# Substitutions in a minibinder against a 14-3-3 domain-containing protein

The starting design is a 91-residue, four-helix minibinder that lays its first two helices against a largely helical portion of a 14-3-3 domain-containing protein from Boreoeutheria. All structures and binding effects described here are computed, and none is measured.

Target: MEKTELIQKAKLAEQAERYDDMATCMKAVTEQGAELSNEERNLLSVAYKNVVGGRRSAWRVISSIEQKTDTSDKKLQLIKDYREKVESELRSICTTVLVSVERERF

Starting design: RLLRFAIKILVHALFVDPGDRPEDPRESDYFISIVVEMFQRVMRRRGATLEELEEFMEDFLEDVERGPYSRRNKRQTRRYGEEALRRLRAQ

Modelled complex:
Amino acid sequence: MEKTELIQKAKLAEQAERYDDMATCMKAVTEQGAELSNEERNLLSVAYKNVVGGRRSAWRVISSIEQKTDTSDKKLQLIKDYREKVESELRSICTTVLVSVERERF
Amino acid sequence: RLLRFAIKILVHALFVDPGDRPEDPRESDYFISIVVEMFQRVMRRRGATLEELEEFMEDFLEDVERGPYSRRNKRQTRRYGEEALRRLRAQ
Repeated sequence: MEKTELIQKAKLAEQAERYDDMATCMKAVTEQGAELSNEERNLLSVAYKNVVGGRRSAWRVISSIEQKTDTSDKKLQLIKDYREKVESELRSICTTVLVSVERERF
Repeated sequence: RLLRFAIKILVHALFVDPGDRPEDPRESDYFISIVVEMFQRVMRRRGATLEELEEFMEDFLEDVERGPYSRRNKRQTRRYGEEALRRLRAQ
């Protein structure tokens, strides 16, 4: 997809509050290898701050439920498994962004 | 450079709490661990030195201090950054 189309789609996704889609668009832009303009850097920042923020919020909700769940409750393992799933998603988001830009030395 | 910018976005998203809520030790430990893992990856794969990551973190924390965040959020973020560096140095 052309860079211009990706940016337009990212802006639509932002307006629709579809931040996973927004991040996907901006990741594709970074993978094209060109330097990002200030507008494009801002779009990347907004996208990933919201995507990560959503998983943080989910993690907090699940962690709160876990802390309030009796240790003898059969559902406790299910709750822990779900928290770990959100943790895995958060790590994956971070790794995916880093891999997309890892052509550069630090 | 895009790599440093991407890391800054992720560290910001993990450490700076837009909800301005009191610290949960389990939450902070987990998010700090992710940042340490990212730093270790950048050291292994992109040649970052500990000194460069220390400079990066101080620059990040200075930017947060200038930002529109509560004093509690700023203090928590500094504490998280310092703990991340402490863990990285202990490696």

Binder helix 1 covers target L44, V52, L98 and V101, while helix 2 runs from target W59 and R60 past R91 to E102. Several binder residues surround the target's terminal F106. Each variant is built on and compared with the template, the best design so far.

## Y to L at position 30

Binder Y30, in helix 2, rests against target W59, E87 and R91 and hydrogen-bonds to the E87 backbone. The leucine variant comes out ahead in the prediction and becomes the template. L30 still touches W59 and E87, and binder E37 now packs against R91. A smaller hydrophobic side chain may fit this spot better, outweighing the lost bond.

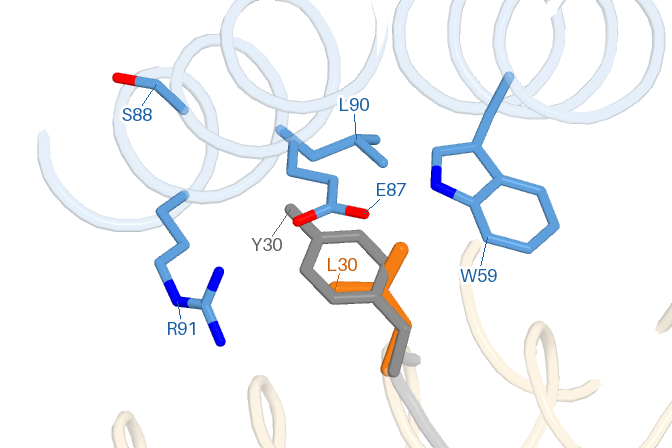
Y to L at position 30 near target W59, E87 and R91, with the old side chain gray, the new orange and target residues blue. Dashes in these pictures mark polar contacts in a single prediction; the text follows the consensus of the predictions, so the two can differ.

## F to Y at position 31

Next along the helix, binder F31 lies against target R56. Tyrosine puts the variant ahead in the prediction and is carried forward. Y31 keeps the packing and hydrogen-bonds to R56, although binder E27 loses its salt bridge to that arginine. The hydroxyl may suit this charged neighbour better than a bare ring, which need not make the bond essential.

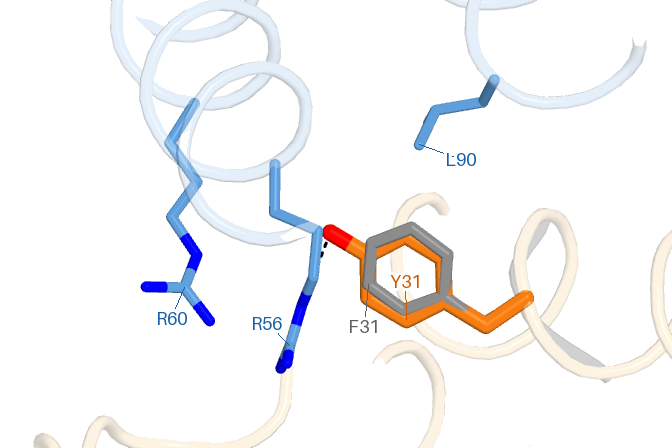
F to Y at position 31, with target R56, R60 and L90.

## L to F at position 10, E to N at 37, G to I at 47

Binder L10 nestles against target C94, V97 and L98, binder E37 pairs with target R91, and the binder's loop residue G47 grazes target R105. This variant falls far behind in the prediction and is dropped. It has no reliable modelled placement. Crowding by phenylalanine, a lost salt bridge and loop strain without glycine are all plausible causes that cannot be separated.

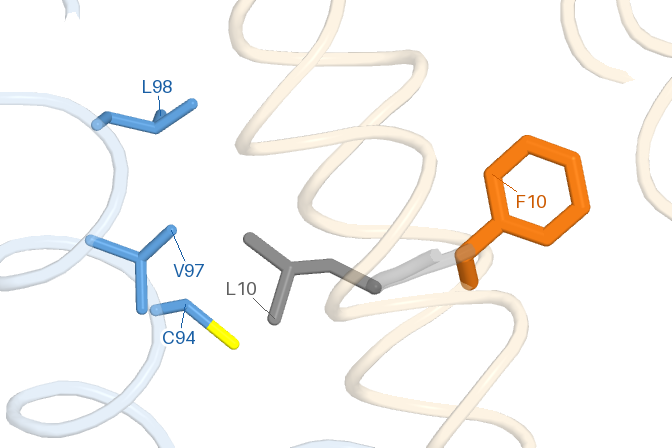
L to F at position 10, overlaid on the template's pose beside target C94, V97 and L98.

## R to S at position 1

Binder R1 only brushes target R41 and E104. The prediction is level, so the template stands. S1 is similarly peripheral, near target E104 and R105, which probably explains the tolerance.

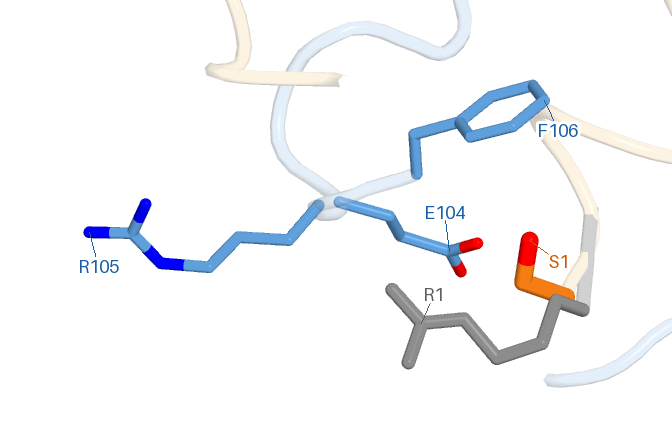
R to S at position 1, with target E104, R105 and F106.

## I to L at position 7

In helix 1, binder I7 touches target L98 and F106. Leucine comes out even in the prediction and is not kept. L7 reaches only F106, which binder R4 stops touching, so these lost contacts appear dispensable.

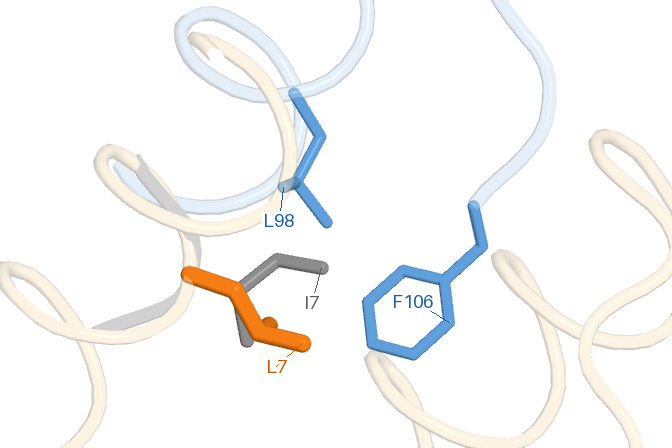
I to L at position 7, beside target L98 and F106.

## F to L at position 56

Binder F56 reaches target F106 from helix 3. The variant is neither ahead nor behind in the prediction, and F56 stays. Leucine makes no lasting target contact; the other binder residues around F106 may suffice.

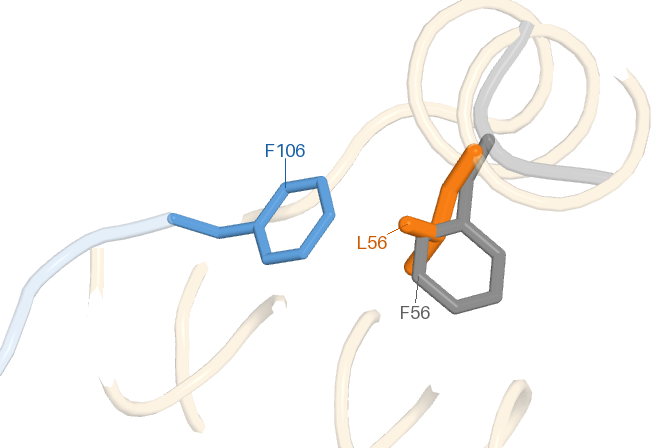
F to L at position 56, near target F106.

## M to V at position 38

Binder M38, in helix 2, covers target C94 and L98. Valine ties in the prediction, leaving the template unchanged. The shorter side chain touches only L98, suggesting that methionine's reach is unnecessary.

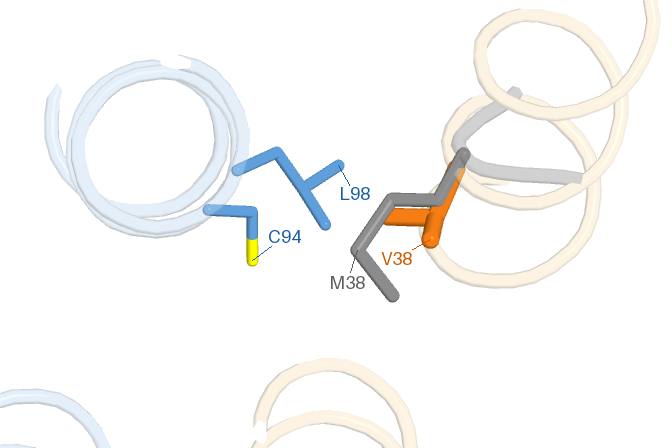
M to V at position 38, with target C94 and L98.

## Y to I at position 31, R to H at 45, R to K at 46

Binder Y31 hydrogen-bonds to target R56, while binder R45 and R46 engage the charge and backbone of target E102, respectively. Together the substitutions come out level in the prediction and are set aside. I31 and H45 largely lose contact, but K46 forms a salt bridge with E102, and binder E27 regains one with R56. Gains may offset losses.

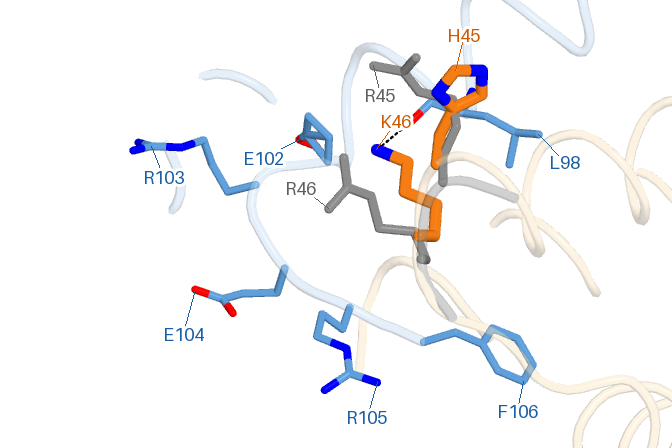
R to K at position 46 and R to H at 45, near target L98, E102 and F106.

## R to S at position 1, R to S at 46, Y to R at 80

Binder R1 is peripheral, and Y80 in helix 4 has no persistent target contact. Binder R46 lies against target E102 and R105 and hydrogen-bonds to the backbone at E102 and F106. The combination comes out ahead in the prediction and becomes the template.

S46 preserves both hydrogen bonds with a much smaller side chain, S1 remains peripheral, and R80 approaches the like-charged target R56. Binder E27 regains its salt bridge with R56, binder D17 loses one with target R60, and binder R26 shifts from target W59 and E66 to Q67. Serine at position 1 was neutral alone, which hints at the other two substitutions, but the contacts identify no single cause.

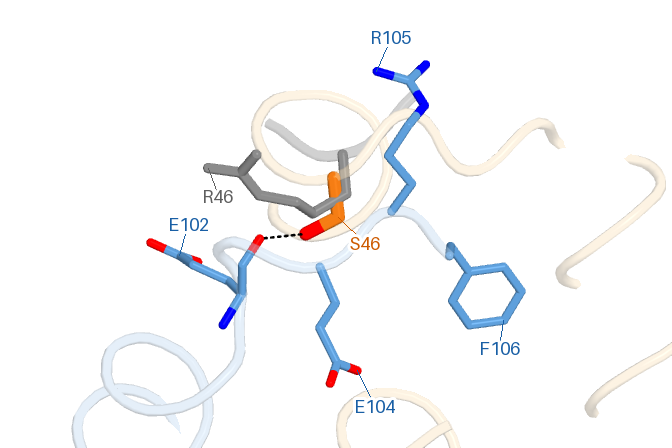
R to S at position 46, with target E102, R105 and F106.

## R to K at position 21

Binder R21 sits in a loop near the similarly positive target R60. Lysine leaves the prediction about unchanged and is not adopted. K21 has no regular target partner, suggesting that the repulsion costs little.

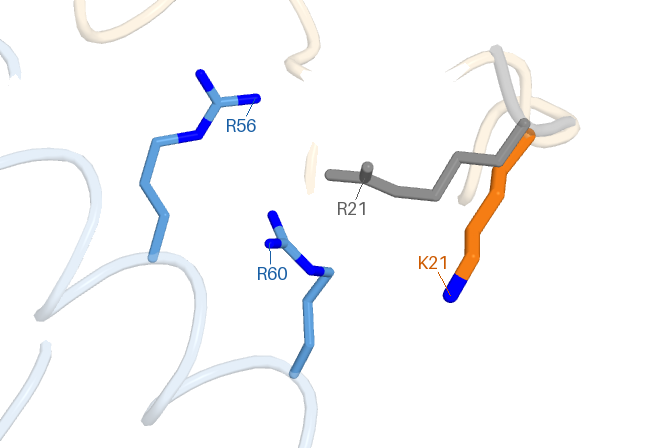
R to K at position 21, near target R56 and R60.

## A to L at position 6, P to Y at 18, R to Q at 26

Binder A6 skims target V97 and V101, binder P18 skims target R56, and binder R26 hydrogen-bonds to target Q67. The variant draws level in the prediction, and the template holds. L6 packs against target L44, V97, L98 and V101, binder Q26 meets target W59, and binder Y18 finds no stable partner. The contacts do not explain why the extra packing brings no gain.

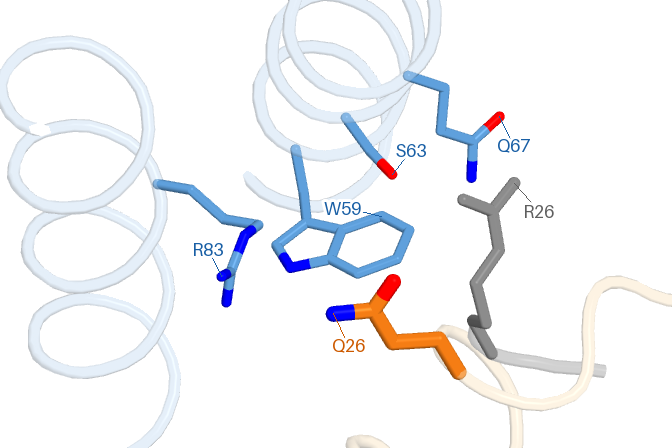
R to Q at position 26, with target W59, S63 and Q67.

## R to K at position 4

Binder R4 leans on target F106 from helix 1. The predicted result is a tie, so arginine stays. K4 keeps the contact, probably because both residues offer the ring a long aliphatic stem.

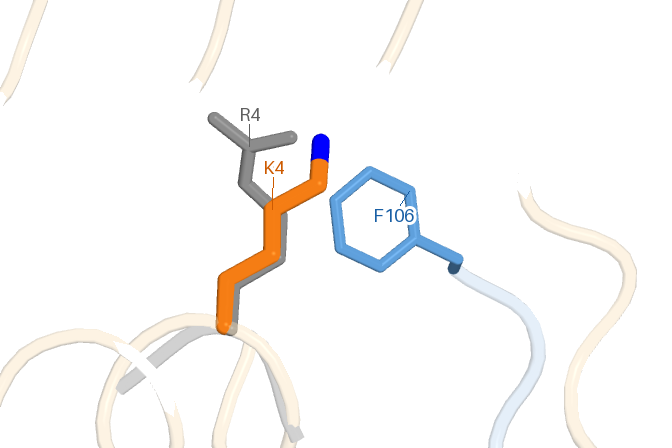
R to K at position 4, beside target F106.

## D to Y at position 17, E to I at 27, S to E at 33

Binder D17 forms a salt bridge with target R56, and binder E27 with both target R56 and R60. Binder S33 hydrogen-bonds to target R91. The variant comes out behind in the prediction and is discarded. Y17 and I27 still pack in this basic patch, Y17 hydrogen-bonds to R60, and E33 pairs with R91. Removing two carboxylates beside R56 and R60 is the likeliest cost, though no substitution is isolated.

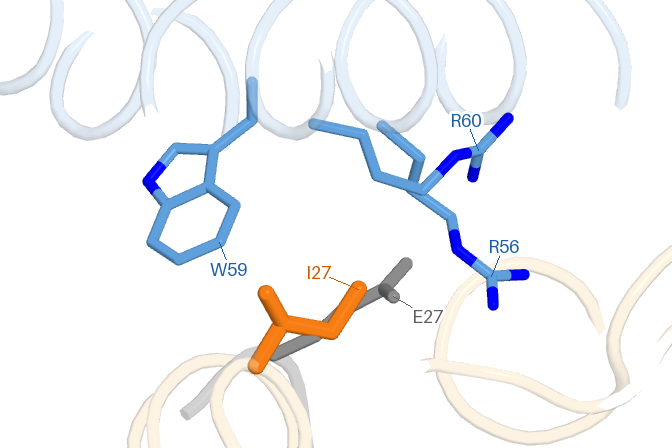
E to I at position 27, with target R56, W59 and R60.

## V to L at position 42, R to N at 45, N to Q at 73

Binder V42 touches target F106, binder R45 forms a salt bridge with target E102, and binder N73 lies off the interface. The prediction scarcely moves, and none is retained. L42 still meets F106, N45 hydrogen-bonds to E102, and Q73 stays clear. A new salt bridge from binder E52 to target R105 may help compensate.

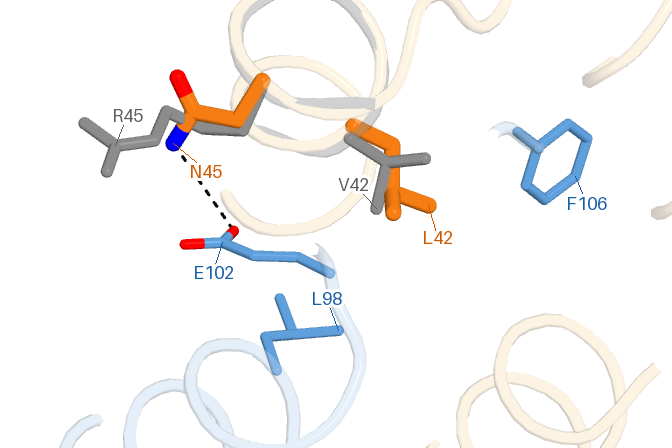
V to L at position 42 and R to N at 45, near target L98, E102 and F106.

## S to F at position 33

In helix 2, binder S33 hydrogen-bonds to target R91. Phenylalanine finishes even in the prediction and is passed over. Its ring hardly reaches R91, so the serine's bond seems to matter little.

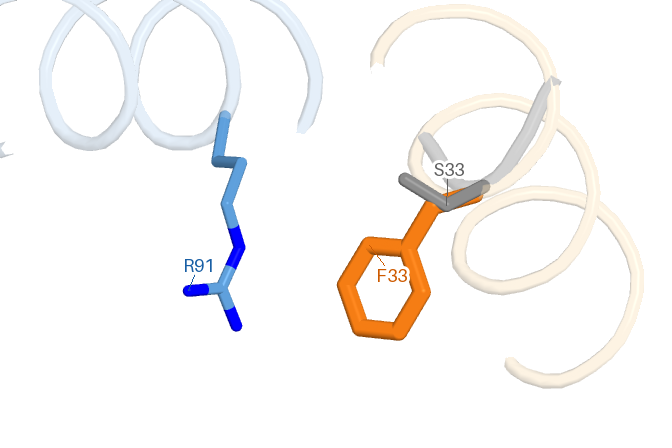
S to F at position 33, beside target R91.

## S to N at position 46

Binder S46 ends helix 2, bonded to the target backbone at E102 and F106. With asparagine the prediction is level, and serine remains. N46 adds a bond to the backbone of target E104, but the existing two apparently suffice.

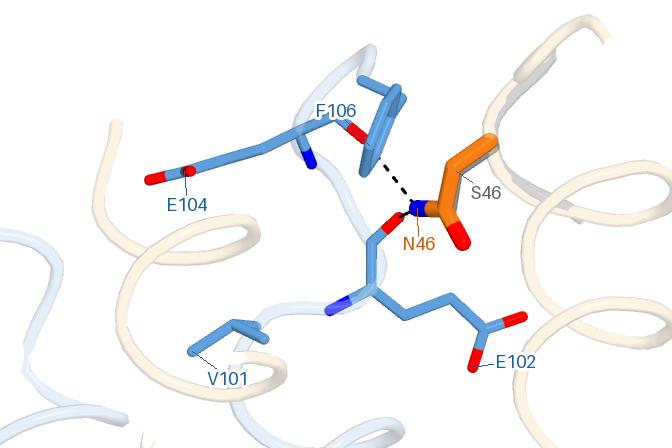
S to N at position 46, with target E102, E104 and F106.

## A to Y at position 13

Binder A13, in helix 1, contacts target K49 and V52, and its backbone bonds to target R56. The variant matches the template in the prediction without replacing it. Y13 keeps these contacts and hydrogen-bonds to target S45, perhaps offset by binder H12 losing touch with K49.

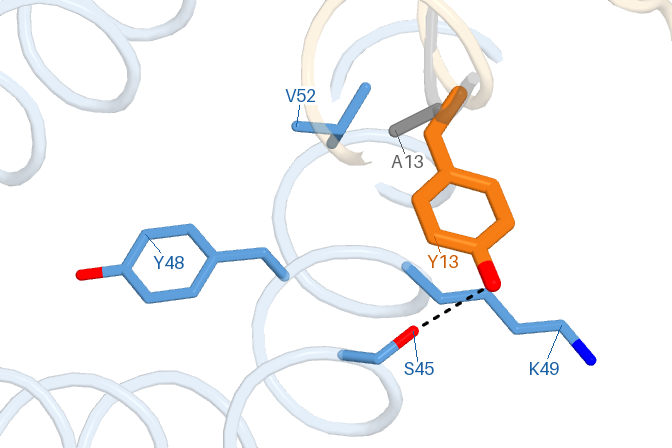
A to Y at position 13, near target S45, K49 and V52.

## E to Y at position 54

Binder E54, in helix 3, has no sustained target contact. Tyrosine comes out level in the prediction and is left out. It also stays off the interface, the likely reason.

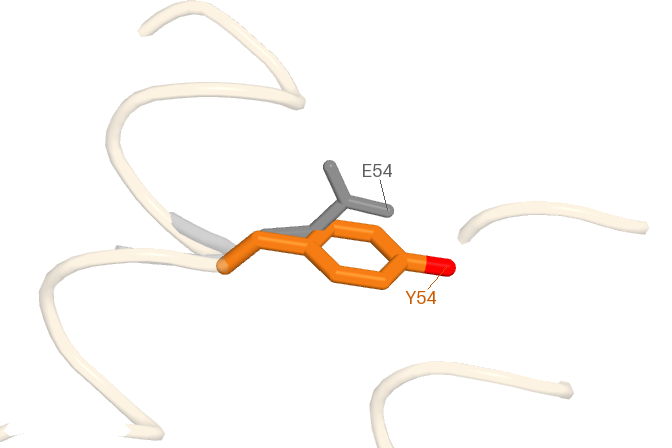
E to Y at position 54, with no target residue close enough to draw.

## L to M at position 3, R to Y at 4, Y to Q at 31

Binder L3 touches target V101, E104 and F106, binder R4 also meets F106, and binder Y31 bonds to target R56. The prediction shows a tie, and the template is kept. M3 and Y4 preserve the packing, with M3 also reaching target E102, while Q31 only grazes R56. The Y31 bond seems dispensable in this combination.

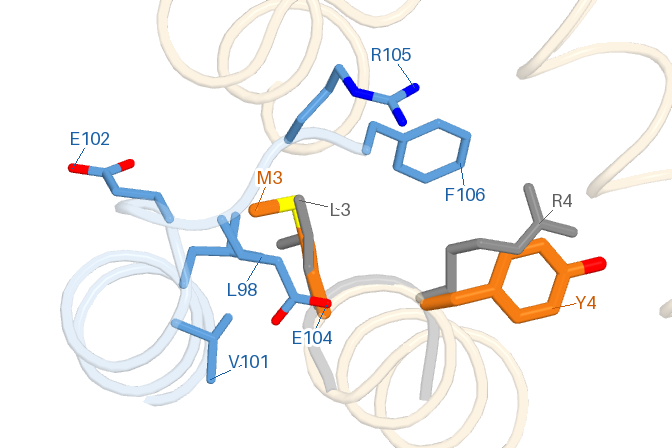
L to M at position 3 and R to Y at 4, with target V101, E102 and F106.

## The final design and what the target favors

The best design carries Y to L at position 30, F to Y at 31, R to S at 1 and 46, and Y to R at 80. It comes out far ahead of the start in the prediction, with a confidently modelled interface.

Final design: SLLRFAIKILVHALFVDPGDRPEDPRESDLYISIVVEMFQRVMRRSGATLEELEEFMEDFLEDVERGPYSRRNKRQTRRRGEEALRRLRAQ

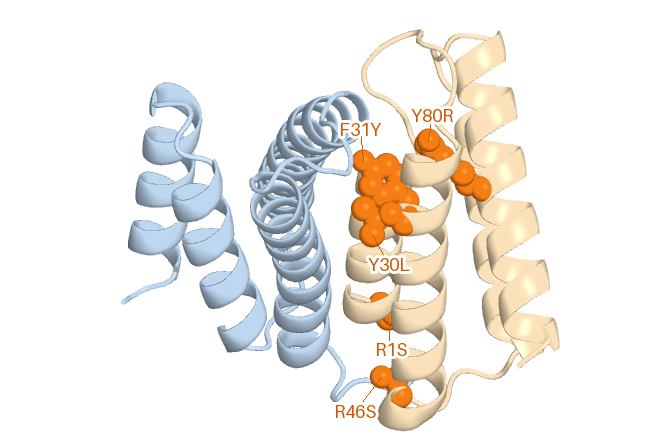
The final complex, with the target pale blue, the binder pale orange and side chains that differ from the start as orange spheres.

The predictions favor a hydrophobic face on binder helix 1 (L2, L3, F5, I9 and L10), supported by I34 and M38, with a nonpolar cluster around target F106. Much of this rests on contacts alone, as several of these positions are never varied.

On helix 2, leucine is preferred to tyrosine at position 30, beside target W59. Tyrosine is preferred to phenylalanine at 31, beside target R56, although isoleucine and glutamine are tolerated there in combinations. Acidic residues at binder positions 17 and 27 appear to suit target R56 and R60, and a small polar residue at 46 is enough to engage the target's terminal backbone.

The predictions argue against removing both of those acids, and against combining a bulkier residue at binder position 10 with loss of E37 and G47, though both cautions come from grouped substitutions. Extra contacts, such as those from binder positions 6 and 13, do not necessarily improve predicted binding.